# Editing a minibinder against a bacterial DUF488 protein

The target was a bacterial DUF488 domain-containing protein.

Target sequence: MDLFTIGFTQTSAEEFFESLKKNHIKTLIDVRLNNSSQLAGYAKKNDLKYFLKALCDIHYVHILDLAPTKEMLDQFKKQKNMSWIEYEQSYLNLIDNRKIEKKLSPELFENGCLLCSEKKPHHCHRRVLAEYLNEKWGDIRIKHL

Starting minibinder sequence: NKKEKAIREIIERTIRNMIKDLRFFRRLGASEEAYRRLLRGAQEEFIQELLENGLMEDEDEIKRIFLKMLLYVLYVVFN

Co-folded model of the target and the binder:
Amino acid sequence: MDLFTIGFTQTSAEEFFESLKKNHIKTLIDVRLNNSSQLAGYAKKNDLKYFLKALCDIHYVHILDLAPTKEMLDQFKKQKNMSWIEYEQSYLNLIDNRKIEKKLSPELFENGCLLCSEKKPHHCHRRVLAEYLNEKWGDIRIKHL
Amino acid sequence: NKKEKAIREIIERTIRNMIKDLRFFRRLGASEEAYRRLLRGAQEEFIQELLENGLMEDEDEIKRIFLKMLLYVLYVVFN
Repeated sequence: MDLFTIGFTQTSAEEFFESLKKNHIKTLIDVRLNNSSQLAGYAKKNDLKYFLKALCDIHYVHILDLAPTKEMLDQFKKQKNMSWIEYEQSYLNLIDNRKIEKKLSPELFENGCLLCSEKKPHHCHRRVLAEYLNEKWGDIRIKHL
Repeated sequence: NKKEKAIREIIERTIRNMIKDLRFFRRLGASEEAYRRLLRGAQEEFIQELLENGLMEDEDEIKRIFLKMLLYVLYVVFN
């Protein structure tokens, strides 16, 4: 199955929504801890859900079990006292302990798109999550938009 | 000068994105609610980017700049 990821930093609404439409995304899966503050205006919680339905007929879900903890984010992004490798390992331990692959159905991720704020996926938990799911379920083609 | 250059680049990018997005919404026949949400979000994003990067401190001044940008963009897209 195809699993996509997308970020929205410094991206226009046109670029963001057209990319989702072109790739036939069924569900946008928001894996942010906080989806209500500070970033691209179209990506705020209620506006994003509204636009996805109104412009694209895409379902929106926000799954906090897939988000990092506030402490992890603060240590990595604000305090900068955690390396990427340490953050990656902490996130893997977190989602493994939460048993997310046993709680969530693979069908949710079929033509799904993982949403986070970062423009590039390589130092973002959305990439780590996509790779974790492929390790657990197999047969996932990961496509970063 | 570095601050001024950074502010100018943010303004220019914001204008380009607003024009692109408003033309996109116009092509789609977007509702008044959709436009209102888009423009409110663009303003919030502009304010936050300037404040978070320490480029400006006066939110009311930032709002005044955004209003000038908006009037220009609306003229370009709808005239």

Every structure described here, like every gain, loss or lack of change in binding, was computed rather than measured.

1. The first variant combined R37A and E52F, and computed binding went down sharply from that of the starting design. On the binder's second helix, Arg37 had lain against target Asp47, Tyr50 and Phe51 and formed a salt bridge with the aspartate, whereas Glu52 had made no consistent contact. The variant could not be placed reliably on the target. Losing the arginine's reach and charge seemed the likelier cause, though the edits were not separated. The starting design remained the incumbent.

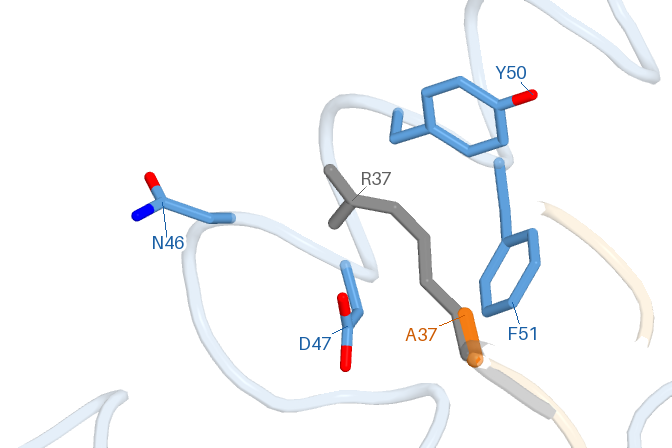
R37A near target Asp47, Tyr50 and Phe51, with the variant laid onto the earlier design's pose, the old side chain in gray, the new one in orange and target residues in blue. Throughout, dashed lines are the polar contacts of just the one model drawn; the text goes by what most predictions agree on, which may be fewer bonds.

2. L28Y was predicted to weaken binding greatly. Leu28, near the end of the binder's first helix, had made a hydrophobic contact with target Leu55, and with tyrosine there the model found no dependable binding mode. A larger, rigid ring with a polar tip may have fitted this spot poorly. The edit was dropped.

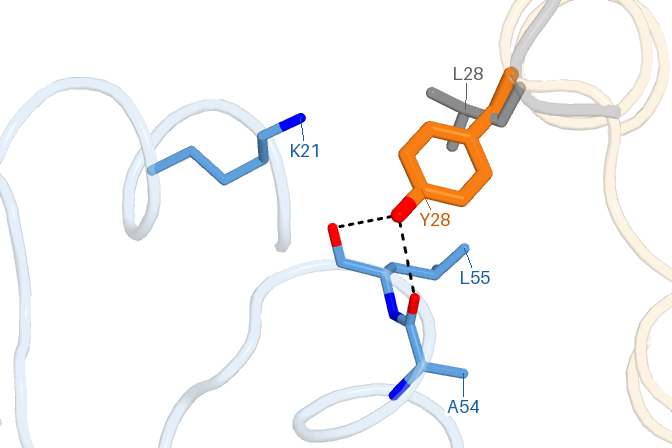
L28Y with target Lys21, Ala54 and Leu55.

3. The variant carrying D21E and E44V was inferior by the score. Asp21, on the binder's first helix, had nestled against target Ser12 and Ala13 and hydrogen-bonded to the backbone of Ala13 and Glu14. Those residues begin a helix, where free amide groups are natural partners for a carboxylate. Glutamate kept only the Ala13 contact, suggesting that its extra methylene put the charge out of position. On the second helix, binder Val44 merely grazed target Gln38, where Glu44 had formed a salt bridge with target Lys44. The bridge from binder Lys20 to target Glu15 also disappeared. The cost could not be divided between the edits, and neither was kept.

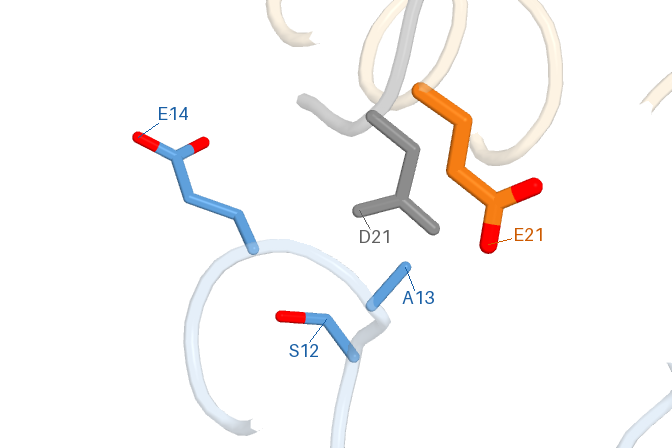
D21E beside target Ser12, Ala13 and Glu14.

4. With N17F, computed binding went up. Asn17, on the binder's first helix, had touched only target Ser12, while the phenylalanine lay along the target loop formed by Gln10, Thr11 and Ser12. Even a polar loop offers backbone and side-chain carbons for a flat ring to cover, and this broader contact probably accounted for the gain. The variant became the incumbent, so N17F was carried forward.

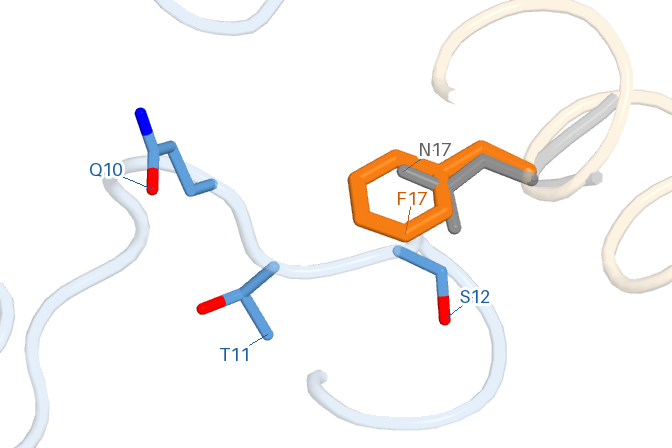
N17F alongside target Gln10, Thr11 and Ser12.

5. Pairing E33R with L38M was computed to be strongly unfavorable. On the binder's second helix, Glu33 had rested on target Tyr50, and Leu38 had just reached target Ala13 and Phe51. No trustworthy complex emerged, so there were no new contacts to inspect. The charge reversal, the longer and more flexible methionine, or both could have been responsible. The incumbent stood.

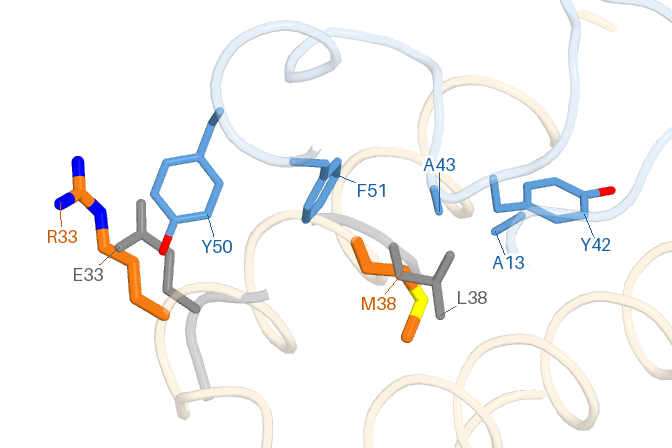
L38M and E33R with target Ala13, Tyr42, Ala43, Tyr50 and Phe51.

6. G41R and E44D together sent computed binding far down. Gly41, on the binder's second helix, had been in glancing contact with the target's own Gly41, and binder Glu44 had paired with target Lys44. The variant had no well-defined position on the target. Facing glycines let two backbones approach closely, so arginine may have lacked room, while the shorter aspartate may have struggled to reach the lysine. Neither idea was tested separately, and both edits were discarded.

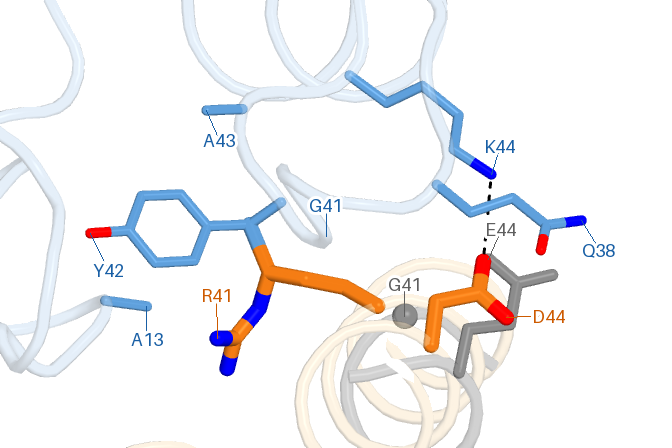
G41R and E44D among target residues including Gln38, Gly41 and Lys44.

7. L28Y, now made in the design carrying N17F, was predicted to weaken binding, plainly though less drastically than before. This time the complex could be inspected. Binder Tyr28 only skimmed target Lys21 and Leu55, whereas leucine had sat firmly against Leu55. The larger side chain thus made the looser contact, which supported the idea that its shape did not suit the site. Leu28 stayed.

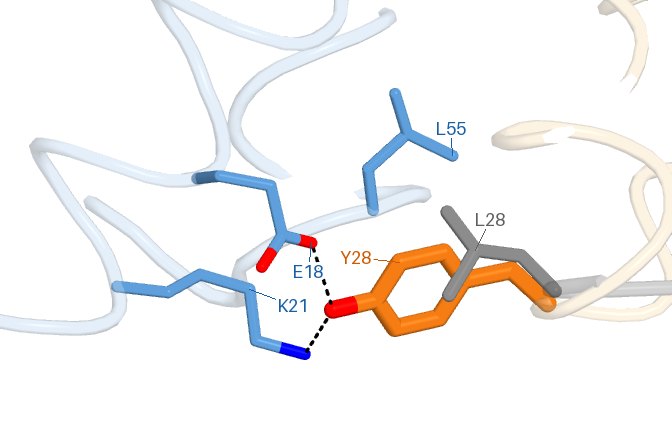
L28Y near target Glu18, Lys21 and Leu55.

8. A30Q came out inferior to the incumbent by the score. Ala30, in the loop between the binder's first and second helices, had made no persistent contact with the target. Glutamine reached target Leu55, but binder Phe24 lost its contact with target Phe17. The new contact may have come at the price of shifting the neighboring helix, although the contacts alone did not settle the cause. The alanine was retained.

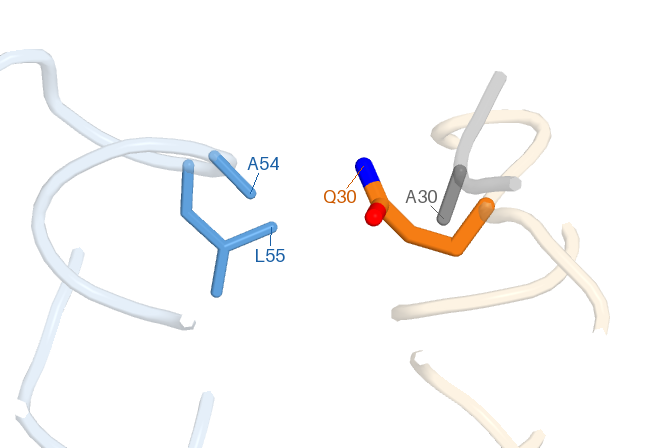
A30Q next to target Ala54 and Leu55.

9. When F17L was combined with A34E, computed binding fell steeply. Binder Leu17 still met target Gln10 and Ser12 but no longer covered Thr11. On the second helix, binder Glu34 touched target Phe51 as well as Tyr50, which the alanine had already contacted. The first helix also appeared to shift: binder Asp21 lost its hydrogen bond to the target Glu14 backbone, binder Phe24 traded target Phe17 and Glu18 for Ala13, and binder Lys20 picked up target Ser12. Reduced loop coverage and a carboxylate pressed against aromatic rings were both plausible costs. Neither edit was carried forward.

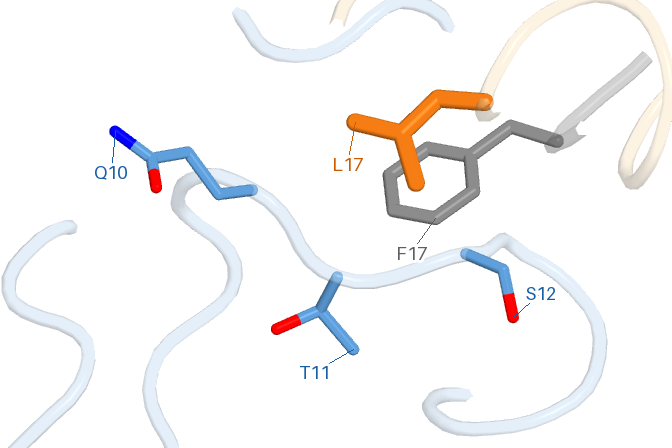
F17L with target Gln10, Thr11 and Ser12.

10. The single edit L38V was computed to be highly unfavorable. Binder Leu38 had only brushed target Ala13 and Phe51, and valine kept just the light touch on Phe51. The effects spread to the binder's first helix, however. Asp21 lost its contact with target Ser12 and its hydrogen bond to the Glu14 backbone, binder Phe24 left target Phe17 and gained Ala13, and binder Lys20 moved against target Ser12. Leucine probably helped set the seating of the two helices in a way that the shorter, β-branched valine could not. The incumbent kept Leu38.

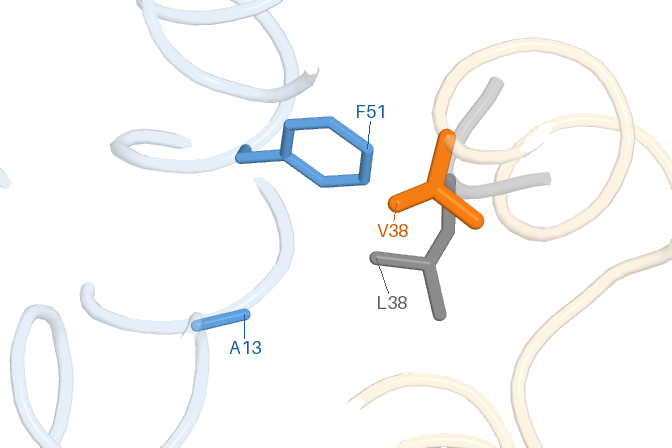
L38V with target Ala13 and Phe51.

11. Q48E left computed binding about where it was. In the incumbent, Gln48 on the binder's second helix had leaned on target Gln38 and hydrogen-bonded to its backbone. Glutamate kept the packing but replaced the hydrogen bond with a salt bridge to target Lys44. One polar interaction apparently paid for the other, and the edit was not adopted.

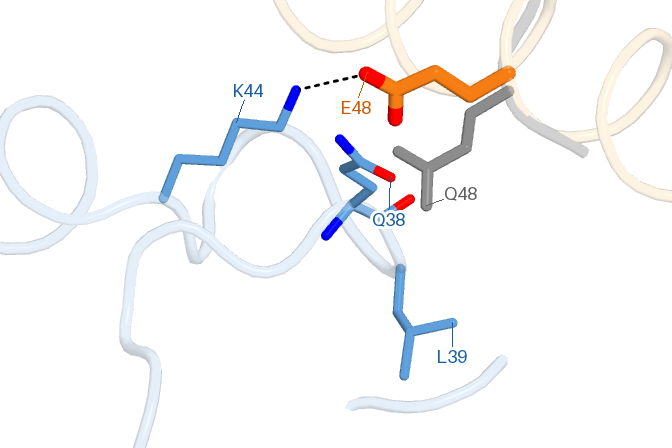
Q48E near target Gln38, Leu39 and Lys44.

12. The variant with D21H and R37Y was far inferior by the score. It replaced both the binder aspartate that had hydrogen-bonded to the backbone of target Ala13 and Glu14 and the binder arginine that had spanned target Asp47, Tyr50 and Phe51. The model could not settle on a docked arrangement. Histidine is a poor mimic of a small carboxylate, and tyrosine has no positive charge, so either edit might have been enough. Both were set aside.

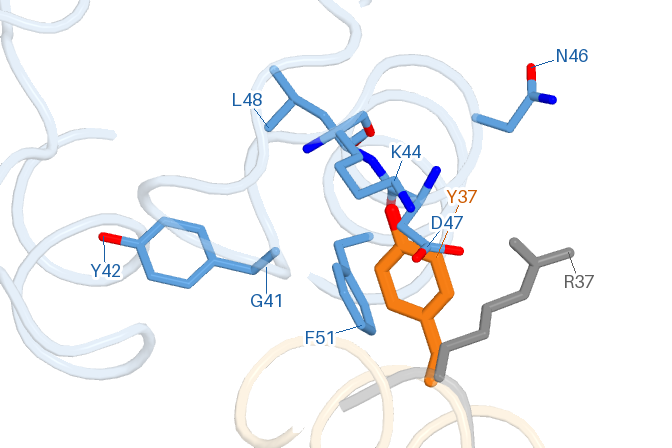
R37Y, with the variant laid onto the earlier design's pose, among target residues including Tyr42, Lys44, Asp47 and Phe51.

13. For F24N, the prediction was much weaker binding. Phe24, on the binder's first helix, had lain across target Glu14, Phe17 and Glu18, and asparagine reached only Glu14. Farther away, binder Glu45 lost its contact with target Ala40. A short polar amide was presumably unable to replace the nonpolar surface that the ring had offered to this target helix. The incumbent was unchanged.

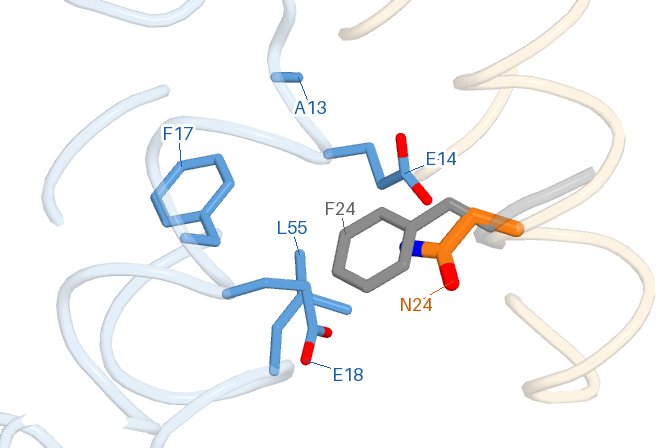
F24N with target Ala13, Glu14, Phe17, Glu18 and Leu55.

14. F24M together with F25L sent computed binding up by a large margin. Binder Met24 sat against target Ala13 and Glu14, giving up the ring's contacts with target Phe17 and Glu18. Binder Leu25 kept the contact with target Leu55 but not the one with Phe51. Meanwhile, on the second helix, the backbone of binder Ala34 gained a hydrogen bond to target Tyr50, and binder Leu38 settled fully against target Phe51. Slimmer hydrophobic side chains may have let that helix draw closer. Since Asn24 had lost the same Phe17 and Glu18 contacts, nonpolar character at position 24 seemed to matter more than those particular partners. Neither edit could be credited alone, and both joined N17F in the new incumbent.

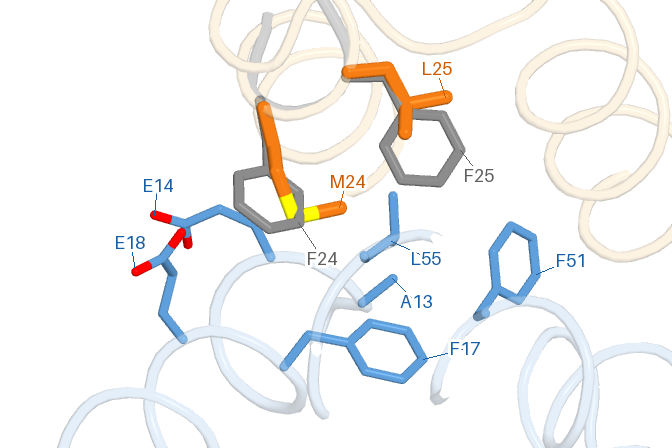
F24M and F25L with target Ala13, Glu14, Phe17, Glu18, Phe51 and Leu55.

15. R40H was computed to be roughly neutral. In the new incumbent, Arg40 on the binder's second helix had formed a salt bridge with target Asp47, while histidine made no lasting contact. The bridge was apparently dispensable, perhaps because binder Arg37 already paired with the same aspartate. The incumbent retained Arg40.

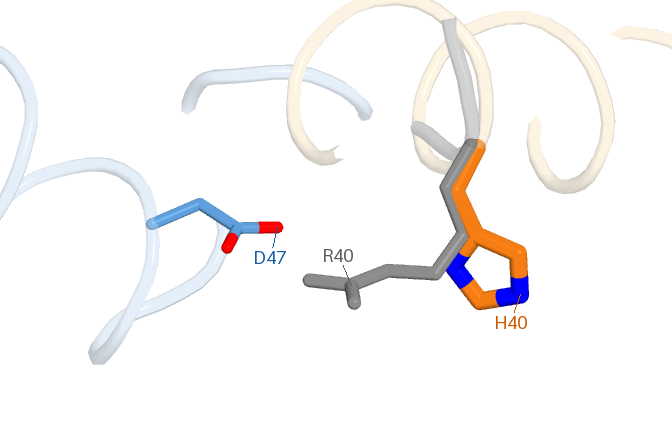
R40H and target Asp47.

16. With D21P and E33D, computed binding dropped a long way. Binder Asp21 had held the backbone of target Ala13 and Glu14, and binder Glu33 had leaned on target Tyr50, but the variant yielded no reliable complex. Proline removed the carboxylate and would also be expected to distort the first helix, which made it the stronger suspect. Shortening the side chain at position 33 could have contributed as well. Neither edit was kept.

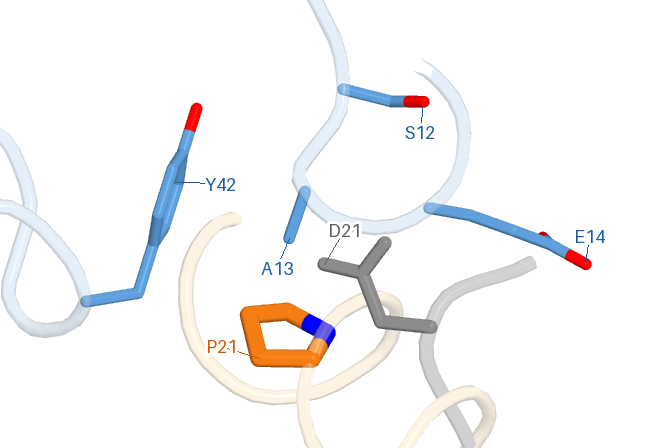
D21P near target Ser12, Ala13, Glu14 and Tyr42.

17. L25E plus L38F was predicted to weaken binding severely. Binder Leu25 and Leu38 had covered target Leu55 and Phe51, respectively, and after the edits the binder's placement was too uncertain to interpret. Glutamate would have brought a charge to a hydrophobic patch, and phenylalanine may have been too bulky for the space that leucine filled. The two effects could not be told apart, and both leucines stayed.

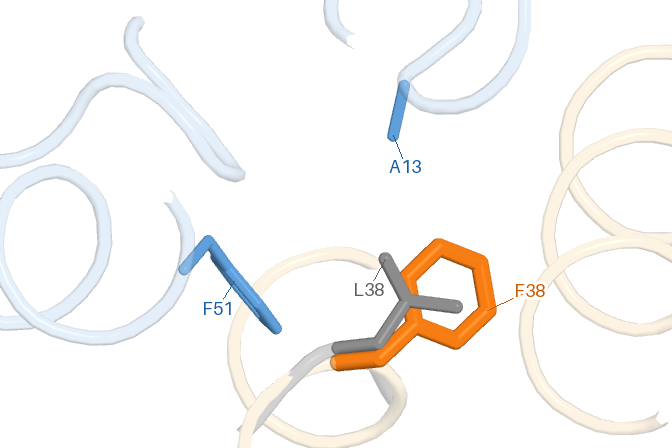
L38F with target Ala13 and Phe51, the variant laid onto the earlier design's pose.

18. R37Y, this time on its own, was far inferior by the score. As with the earlier variants that replaced binder Arg37, no convincing binding mode remained, but here there was no second edit to share the blame. Arginine had offered both a long side chain to lie against target Tyr50 and Phe51 and a positive charge for target Asp47. An aromatic ring apparently could not do both jobs. The incumbent held.

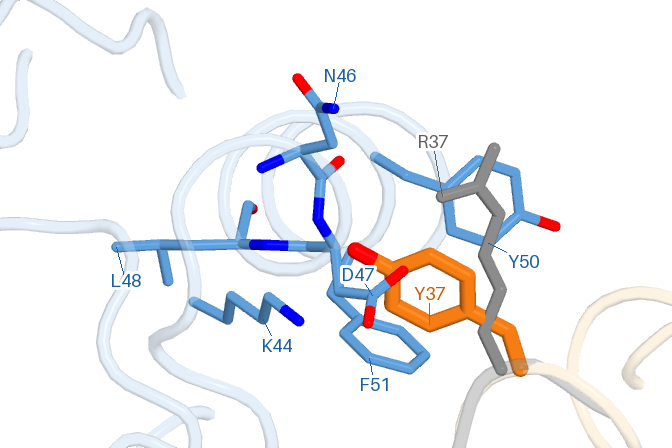
R37Y, with the variant laid onto the earlier design's pose, near target Asp47, Tyr50 and Phe51.

19. A34I with E45V made little difference to computed binding. Binder Ala34 had touched target Tyr50 and hydrogen-bonded to it through its backbone. Isoleucine spread over target Tyr50, Phe51, Ala54 and Leu55 but lost that bond. Binder Val45 kept the glutamate's contact with target Leu39, though not with Gly41. Elsewhere, binder Ser31 lost its hydrogen bond to target Tyr50, and binder Met24 came away from target Ala13. The added hydrophobic contact may have roughly offset these losses, and the edits were not adopted.

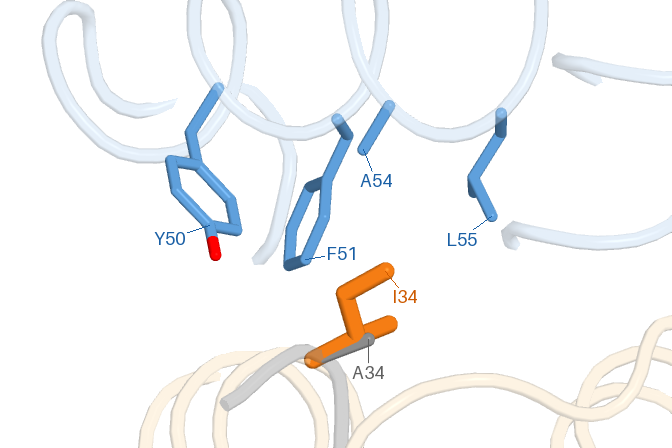
A34I with target Tyr50, Phe51, Ala54 and Leu55.

The best design overall was variant 14, which carried N17F, F24M and F25L and was predicted to bind far better than the starting design.

Final sequence: NKKEKAIREIIERTIRFMIKDLRMLRRLGASEEAYRRLLRGAQEEFIQELLENGLMEDEDEIKRIFLKMLLYVLYVVFN

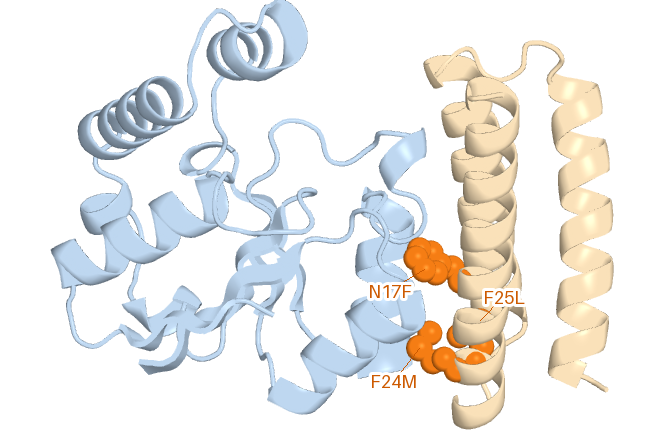
The whole final complex, with the target in pale blue, the binder in pale orange and the side chains changed by N17F, F24M and F25L as orange spheres.

For this target, the predictions favored a binder with a charged anchor on each contacting helix. On the first, Asp21 offered a short carboxylate to the backbone of target Ala13 and Glu14. Every variant that replaced it was inferior, although each also carried another edit. On the second, Arg37 paired with target Asp47 while lying against Tyr50 and Phe51, and replacing it alone with tyrosine was computed to be very costly. Other polar positions were more forgiving, with binder Arg40 tolerating histidine and Gln48 tolerating glutamate.

Around these anchors, the predictions favored hydrophobic side chains of the appropriate size. That meant phenylalanine at binder position 17, along the target loop from Gln10 to Ser12, and the combination of Met24 and Leu25, facing target Ala13, Glu14 and Leu55. It also meant leucine at binder positions 28 and 38, against target Leu55 and Phe51, respectively.

Single edits argued against a short polar residue at binder position 24, tyrosine at 28, glutamine at 30 and valine at 38. Paired edits suggested, less firmly, avoiding bulk at binder Gly41 and carboxylates at positions 25 and 34, which faced the target's hydrophobic patch of Tyr50, Phe51 and Leu55. An added contact did not by itself raise computed binding, and the variants that came out ahead improved the packing while leaving both anchors in place.